Variants of a minibinder against RimI

The target is the bacterial ribosomal protein S18 acetylase RimI.

Target sequence: MSFEDNIRVRPASIDDWQPAMDLAWRTFLRFDADDYKREGIDNFKEFVTDSKLYRNFCEGRYPLFVALIKDRIVGLISLRNDNHISLLFVDGDYHRRGIGRALMEYTRQYLANEVNINSATVFAAPYAYSFYEAEGFLAIGEETERDGMRFTPMEMIF

Starting binder sequence: MVSKKLIYLLSYLDDEKEREEFARQFIEMMKKVRSARDEYYLSMKLLEKFPKLFKKYLFGIMAA

This is the structural model for those sequences.
């Protein structure tokens, strides 16, 4: 209980971008890559290193929130198209501490209060499907594979 | 809402004529959308015509 009170979630600063993308890449390799063909893995690396994604972040079209414990970034969540979850990663050494839930709760409050939207969507990787289900997401389409990536489209209404 | 969705995807298109054509089709598509399910399936269909955007639509989508 008191340990979980040390999780802080805030919008990412410009200086957080590179550490956050590094965390996304490391965590993807550790937990998600087995569900993907080589092409999909290469395409994910290209995505998180693309200067156009960074530009979208800087210009406000790709909000990024970071979770911190003792000033260390241990998790991230990002959005595109207002209410679509793009990235959600928690450092593997910090799993099972409520960080994913904290990121999701922050995002839900942001969407409801700052954007005035009471729903979110995600294309859930197979590894993460049960997490999104537990957070209240429901599938809105069948699991499919495109460009080396497997996913299930899901929506939460809150 | 439509404008933010459109601007993100347009940011990945460098050719003005391609941007104009995508924007026209995206706006027409959104007139038919009544749900997130509609938007998903219609977007998947539209993006088959714009394959360089498909990766940006899909690969902005991951979870832990």
């Amino acid at each position: 209980m008191s340990f979980e009170d040390n999780i802080r979630v805030r919008p990412a600063s410009i200086d957080d971008w590179q550490p956050a993308m590094d965390l996304a890449w490391r965590t993807f390799l550790r937990f998600d890559a087995d569900d993907y063909k080589r092409e999909g893995i290469d395409n994910f690396k290209e995505f998180v290193t693309d200067s156009k994604l960074y530009r979208n972040f800087c210009e406000g079209r790709y909000p990024l929130f970071v979770a911190l414990i003792k000033d260390r970034i241990v998790g991230l969540i990002s959005l595109r198209n207002d209410n679509h979850i793009s990235l959600l990663f928690v450092d593997g050494d910090y799993h099972r501490r409520g960080i994913g839930r904290a990121l999701m709760e922050y995002t839900r409050q942001y969407l409801a209060n700052e954007v005035n939207i009471n729903s979110a969507t995600v294309f859930a990787a197979p590894y993460a499907y049960s997490f999104y289900e537990a957070e209240g997401f429901l599938a809105i389409g069948e699991e499919t594979e495109r460009d080396g990536m497997r996913f299930t489209p899901m929506e939460m209404i809150f | 809402m439509v404008s933010k969705k459109l601007i993100y995807l347009l940011s990945y298109l460098d050719d003005e004529k391609e941007r104009e054509e995508f924007a026209r089709q995206f706006i027409e598509m959104m007139k038919k959308v009544r749900s997130a399910r509609d938007e998903y399936y219609l977007s998947m269909k539209l993006l088959e015509k714009f394959p360089k955007l498909f990766k940006k639509y899909l690969f902005g989508i991951m979870a832990a």

All structures and binding changes come from computed predictions of each variant's interface, not from measurements.

What does I61->L do to the starting binder, the first baseline, where this loop residue touches target F123 and forms a backbone hydrogen bond with S86? The replacement is predicted to be tolerated, with no gain, and is not kept. Leucine meets target F28, F44 and M149 and bonds to the backbones of S86 and L88, apparently trading one hydrophobic arrangement for a comparable one.

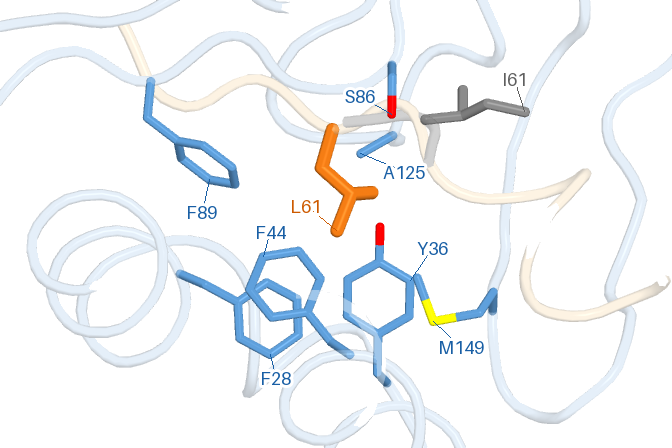
I61->L near target F28, F44, S86 and M149, with the old binder overlaid on the new pose, the old side chain gray, the new one orange and target residues blue. Here and below, any dashes link polar atoms that lie close in one sampled model; some don't hold up in repeat predictions, and the text doesn't count them.

In the same terminal loop, binder A63 only grazes target D32, L88, F89 and A125. How does A63->F fare? It ranks about the same, and the baseline stays. The ring reaches target T27, F31, F89, V90, H95 and Y127, contacts that leave the lack of gain unexplained.

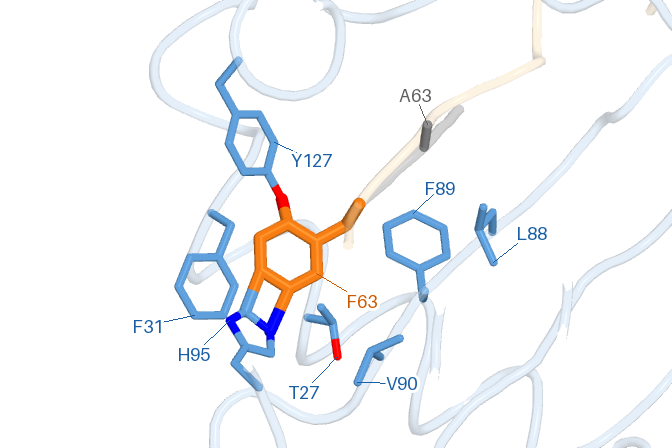
A63->F among target T27, F31, F89 and Y127, with the old binder overlaid on the new pose.

Binder A36, in helix 3, rests against target E155, while M62 touches target L87 and bonds to the S86 backbone. What follows from A36->Y with M62->V? No real change is expected, so neither is kept. Tyrosine adds target T121 and I140, while valine makes only faint contact. The effects may cancel, or both may be small.

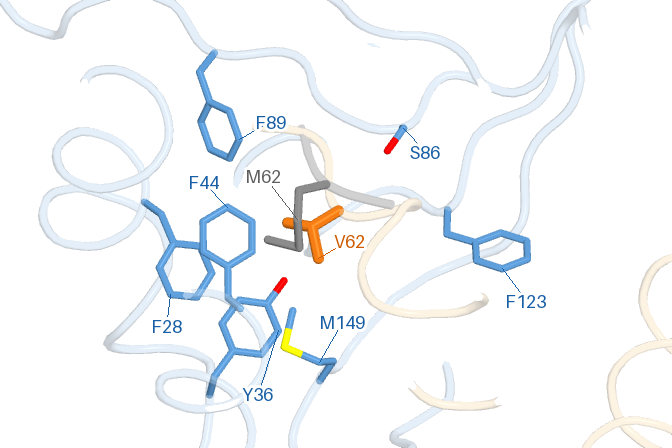
M62->V near target F28, S86, F89 and F123.

What about K55->R with G60->A, where the helix 4 lysine touches target N43 and the glycine skims F47, R80, I85 and S86? This mutant ranks level with the baseline and is set aside. Arginine forms a salt bridge with target E39 and a hydrogen bond with N43, and alanine meets F123. Exposed polar pairs may gain little over contact with water.

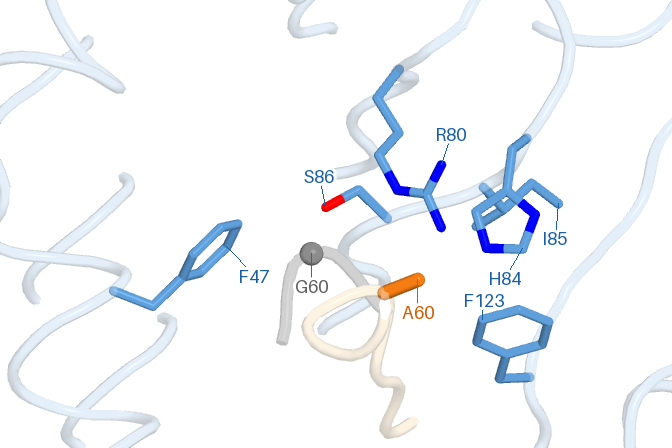
G60->A beside target F47, R80, S86 and F123.

Binder Y41 brushes target I140 through E142, and binder F54 lies against target R146. How do Y41->D and F54->E perform together? They are predicted to be neutral, leaving the baseline in place. Aspartate has no steady partner. Glutamate pairs with target R146 but also approaches D147, whose negative charge may offset the attraction.

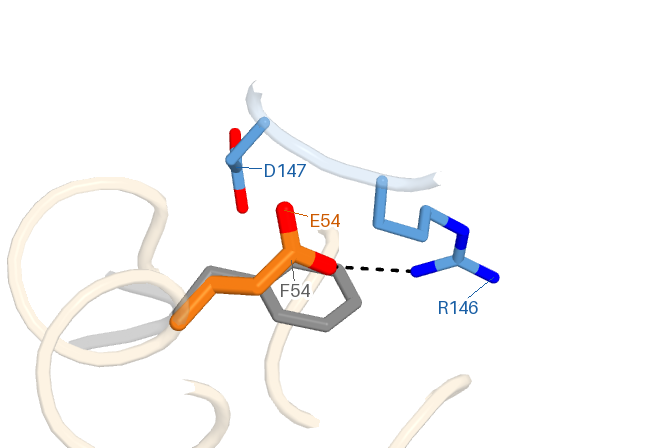
F54->E next to target R146 and D147.

What happens with Y12->T and A63->M, given that the helix 1 tyrosine leans on target K52 and the alanine makes only light contact? The mutant ranks worse and is dropped. Threonine hardly reaches K52 and binder Y57 no longer packs against target R80, although methionine bonds to the target L88 backbone. Since position 63 accepts a bulky phenylalanine, losing the ring at 12 is the likelier cause.

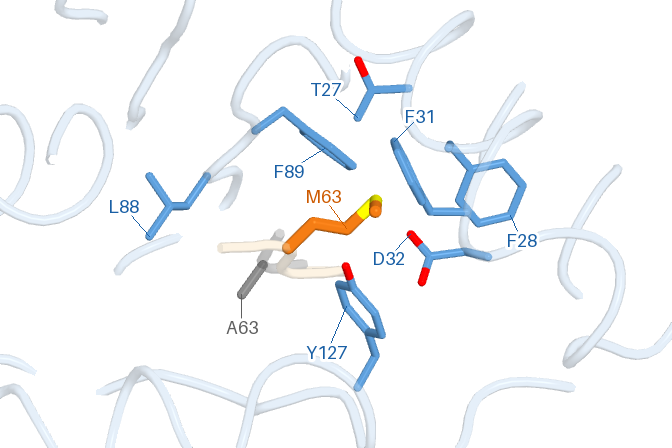
A63->M among target F31, D32, L88 and F89.

In helix 3, binder Y40 nestles against target F123, F151 and P153, and binder E48 forms a salt bridge with target R146. What is the effect of Y40->S with E48->Y? The pair is predicted to be severely damaging and is rejected. The binder cannot be placed reliably, so its new contacts are unknown. Losing aromatic packing, the charge pair or both could be responsible.

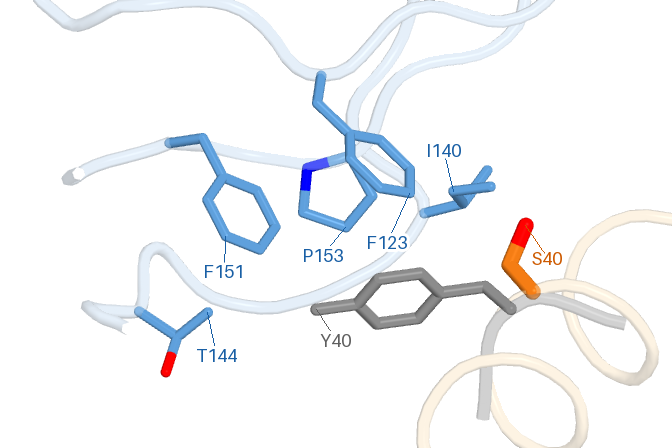
Y40->S near target F123, F151 and P153, with the mutant overlaid on the baseline pose.

Binder L58, in helix 4, touches target R146, D147 and F151. Does L58->M matter? The ranking hardly moves, and leucine stays. Methionine contacts target F123 and F151, while binder M44 loses target R146. Either hydrophobic side chain seems able to cover F151.

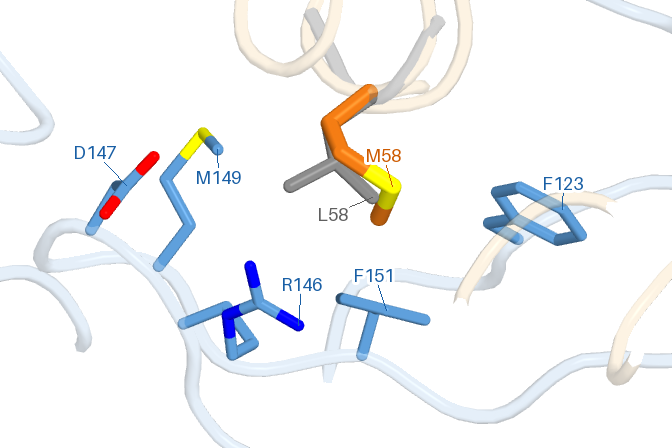
L58->M beside target F123, R146, D147 and F151.

How does S11->Q with A36->L compare, where the helix 1 serine hydrogen bonds to target N56 and the alanine touches E155? It ranks far worse and is discarded. Leucine adds target T121, and glutamine lies against K52 instead of bonding to N56. Despite new polar contacts elsewhere, binder I7, Y8 and D14 lose target R61, N56 and K52, respectively. Position 36 has accepted tyrosine, so the longer glutamine may be dislodging helix 1.

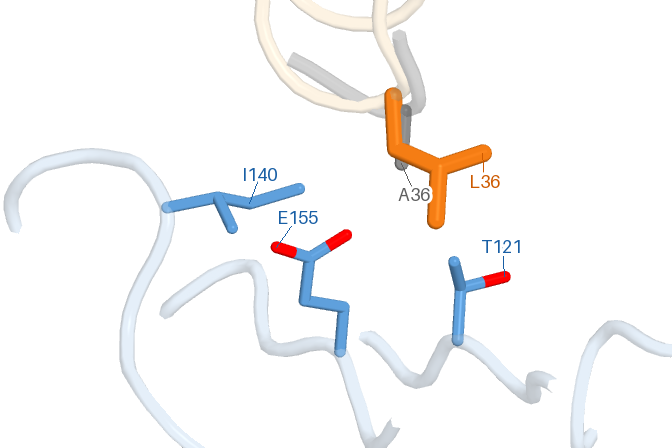
A36->L near target T121, I140 and E155.

What if Y12->F removes just the hydroxyl from the ring that touches target K52? This is expected to help, and the mutant becomes the baseline. Phenylalanine keeps K52 and adds target L53, suggesting that a nonpolar ring suits this spot. Elsewhere, binder K55 gains a salt bridge with target E46, and binder K56 meets target F47.

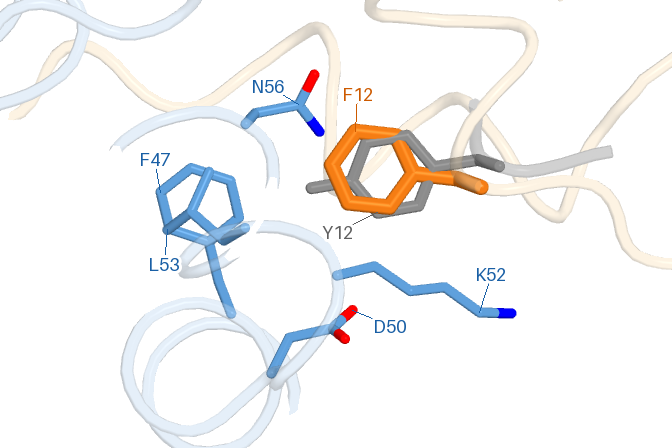
Y12->F beside target D50, K52 and L53.

In this baseline, binder K5 in helix 1 touches target N81, and the backbone of binder A64 bonds to target H95. What comes of K5->D with A64->S? The pair is predicted to be tolerated but brings no advantage and is not kept. Aspartate forms a salt bridge with target R80 and a backbone hydrogen bond to N81, while serine loses the H95 bond. A gain at one end may balance a loss at the other.

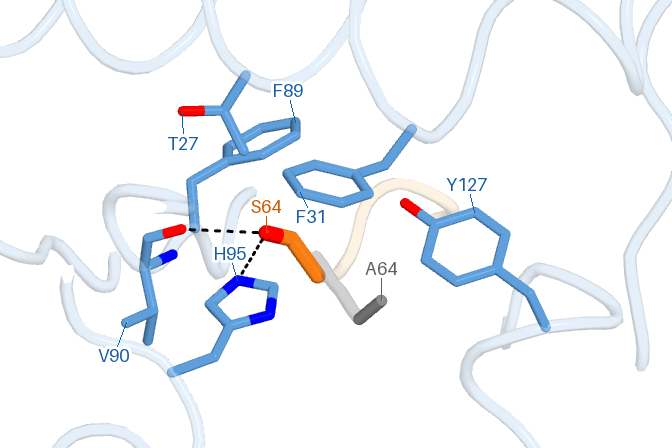
A64->S near target F89, V90, H95 and Y127.

Binder Y57, in helix 4, lies against target R80 and F123 and bonds to R80 through its backbone. How does Y57->F rank? It comes out about even, so tyrosine remains. Phenylalanine preserves those contacts, suggesting that the hydroxyl is dispensable, although binder K55 loses its bridge to target E46.

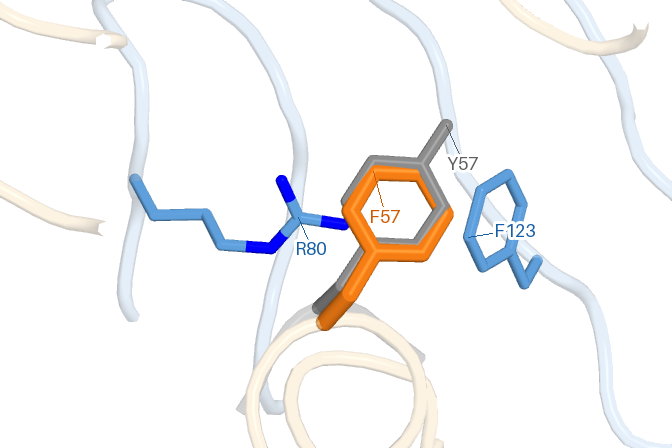
Y57->F against target R80 and F123.

Binder R37 bonds to the backbone of target I140, and binder M62 now sits among target L88, A128, F131 and Y132. What do R37->S and M62->K do? They are expected to hurt and are not adopted. Serine retains the I140 bond, lysine contacts target Y127 and A128, and binder L58 loses target R146. A charge in hydrophobic surroundings is a plausible cause, though neither replacement is tested alone.

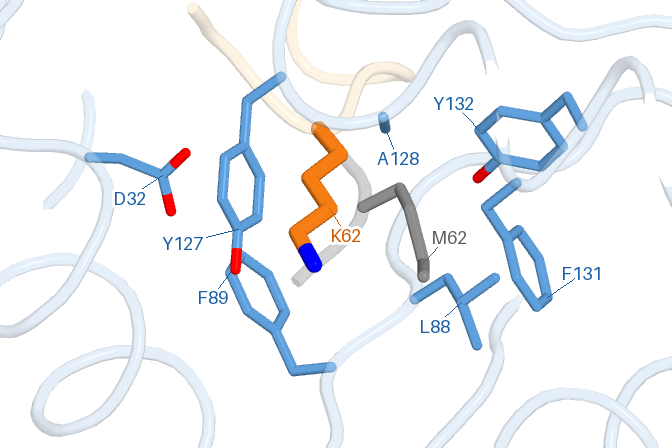
M62->K among target L88, Y127, A128, F131 and Y132.

What about I61->A, when the isoleucine now touches target F28, F44, F89 and M149 and bonds to the backbones of S86 and L88? Little change is predicted, and the baseline holds. Alanine keeps the S86 bond and meets target Y132. As with leucine here, the loop seems able to rearrange around a different side chain.

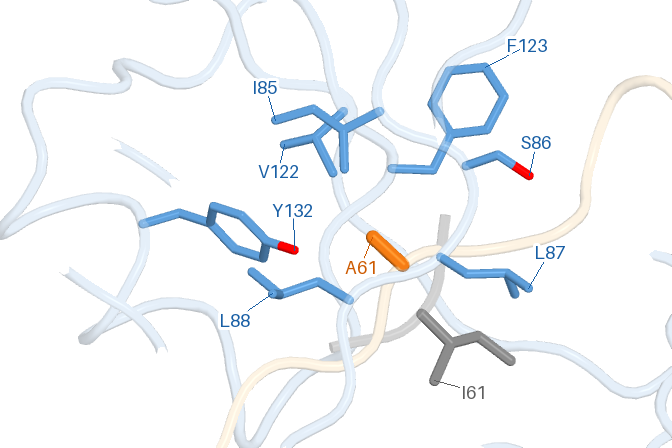
I61->A near target S86, L88 and Y132.

How does the binder fare with A36->K beside target E155 and E48->K at the salt bridge to target R146? This mutant ranks worse and is left behind. Binder K36 touches target T121 and E155 without forming a salt bridge, while binder K48 puts a positive charge near R146. Turning attraction into repulsion is the likely problem, in keeping with the other mutant that removes E48.

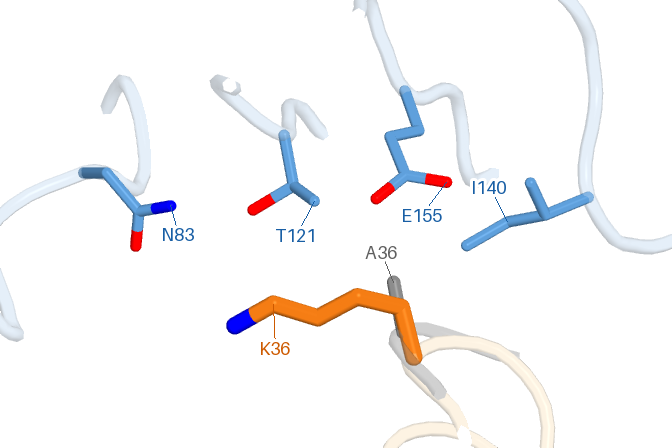
A36->K near target T121, I140 and E155.

Binder F54 touches target R146, and binder F59, just past helix 4, contacts target N43, F44, F47 and M149 and bonds to S86 through its backbone. What results from F54->M with F59->G? The pair is predicted to be advantageous, and both enter the baseline. Methionine keeps R146, glycine makes little contact, and binder L58 and I61 gain target D147 and F151, respectively. Several other contacts vanish, so the gain has no clear explanation, though glycine may let the loop settle more easily.

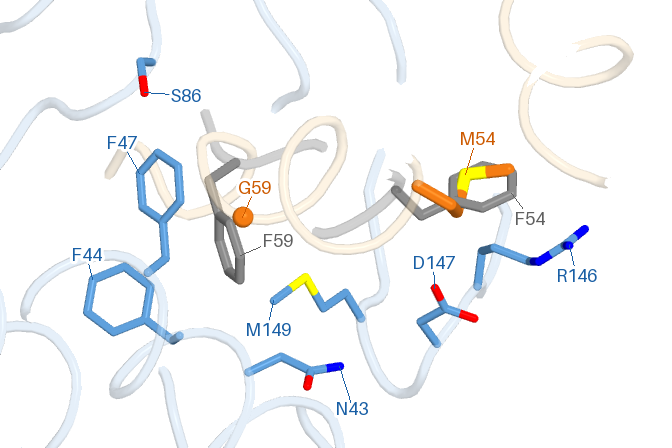
F59->G and F54->M with target F44, F47, R146 and M149.

What does K5->D do when paired with E39->Y, where the lysine touches target N81 and the helix 3 glutamate has no steady partner? The mutant ranks better and becomes the baseline. Aspartate again pairs with target R80 and bonds to N81, while tyrosine only brushes N81. Binder S3 and K4 also bond to N81, and K4 reaches target D82. An acid probably suits R80 better than lysine does, but K5->D is neutral alongside A64->S, so it cannot take sole credit.

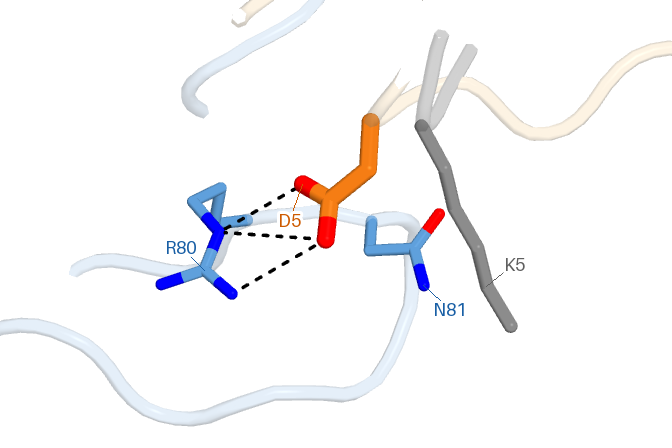
K5->D beside target R80 and N81.

The best design carries K5->D, Y12->F, E39->Y, F54->M and F59->G. It ranks far better than the start, and its interface is predicted with confidence.

Final binder sequence: MVSKDLIYLLSFLDDEKEREEFARQFIEMMKKVRSARDYYYLSMKLLEKFPKLMKKYLGGIMAA

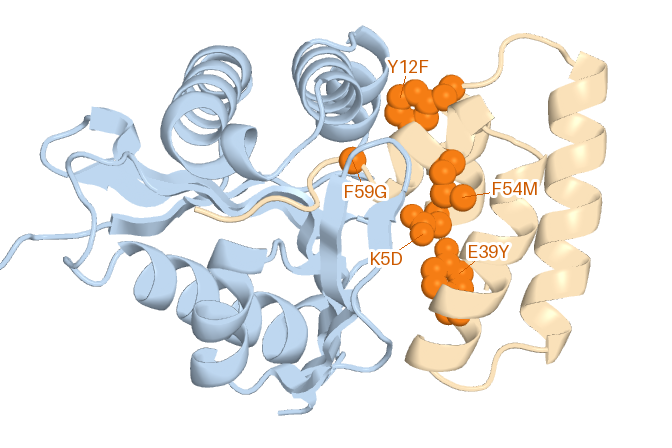
The final complex, with the target pale blue, the binder pale orange and side chains that differ from the start as orange spheres.

Against RimI, the predictions favor a helix 1 with an acid at binder position 5 facing target R80, a small hydrogen bonding residue at 11 for target N56, and phenylalanine at 12 against target K52 and L53. Only the phenylalanine shows its predicted benefit in isolation. In helix 3, they favor keeping an aromatic ring at 40 over target F123, F151 and P153, and an acid at 48 opposite target R146. Helix 4 covers target R80, F123 and F151 with an aromatic residue at 57 and a hydrophobic one at 58, and methionine at 54 is favored together with glycine at 59.

The binder's terminal loop bonds to target S86 and L88 through its backbone and accepts varied nonpolar side chains, with no predicted reward for extra bulk. Judging from paired replacements, the predictions disfavor shrinking binder positions 12 or 40, lengthening 11, removing or reversing the charge at 48, and placing a positive charge at 62.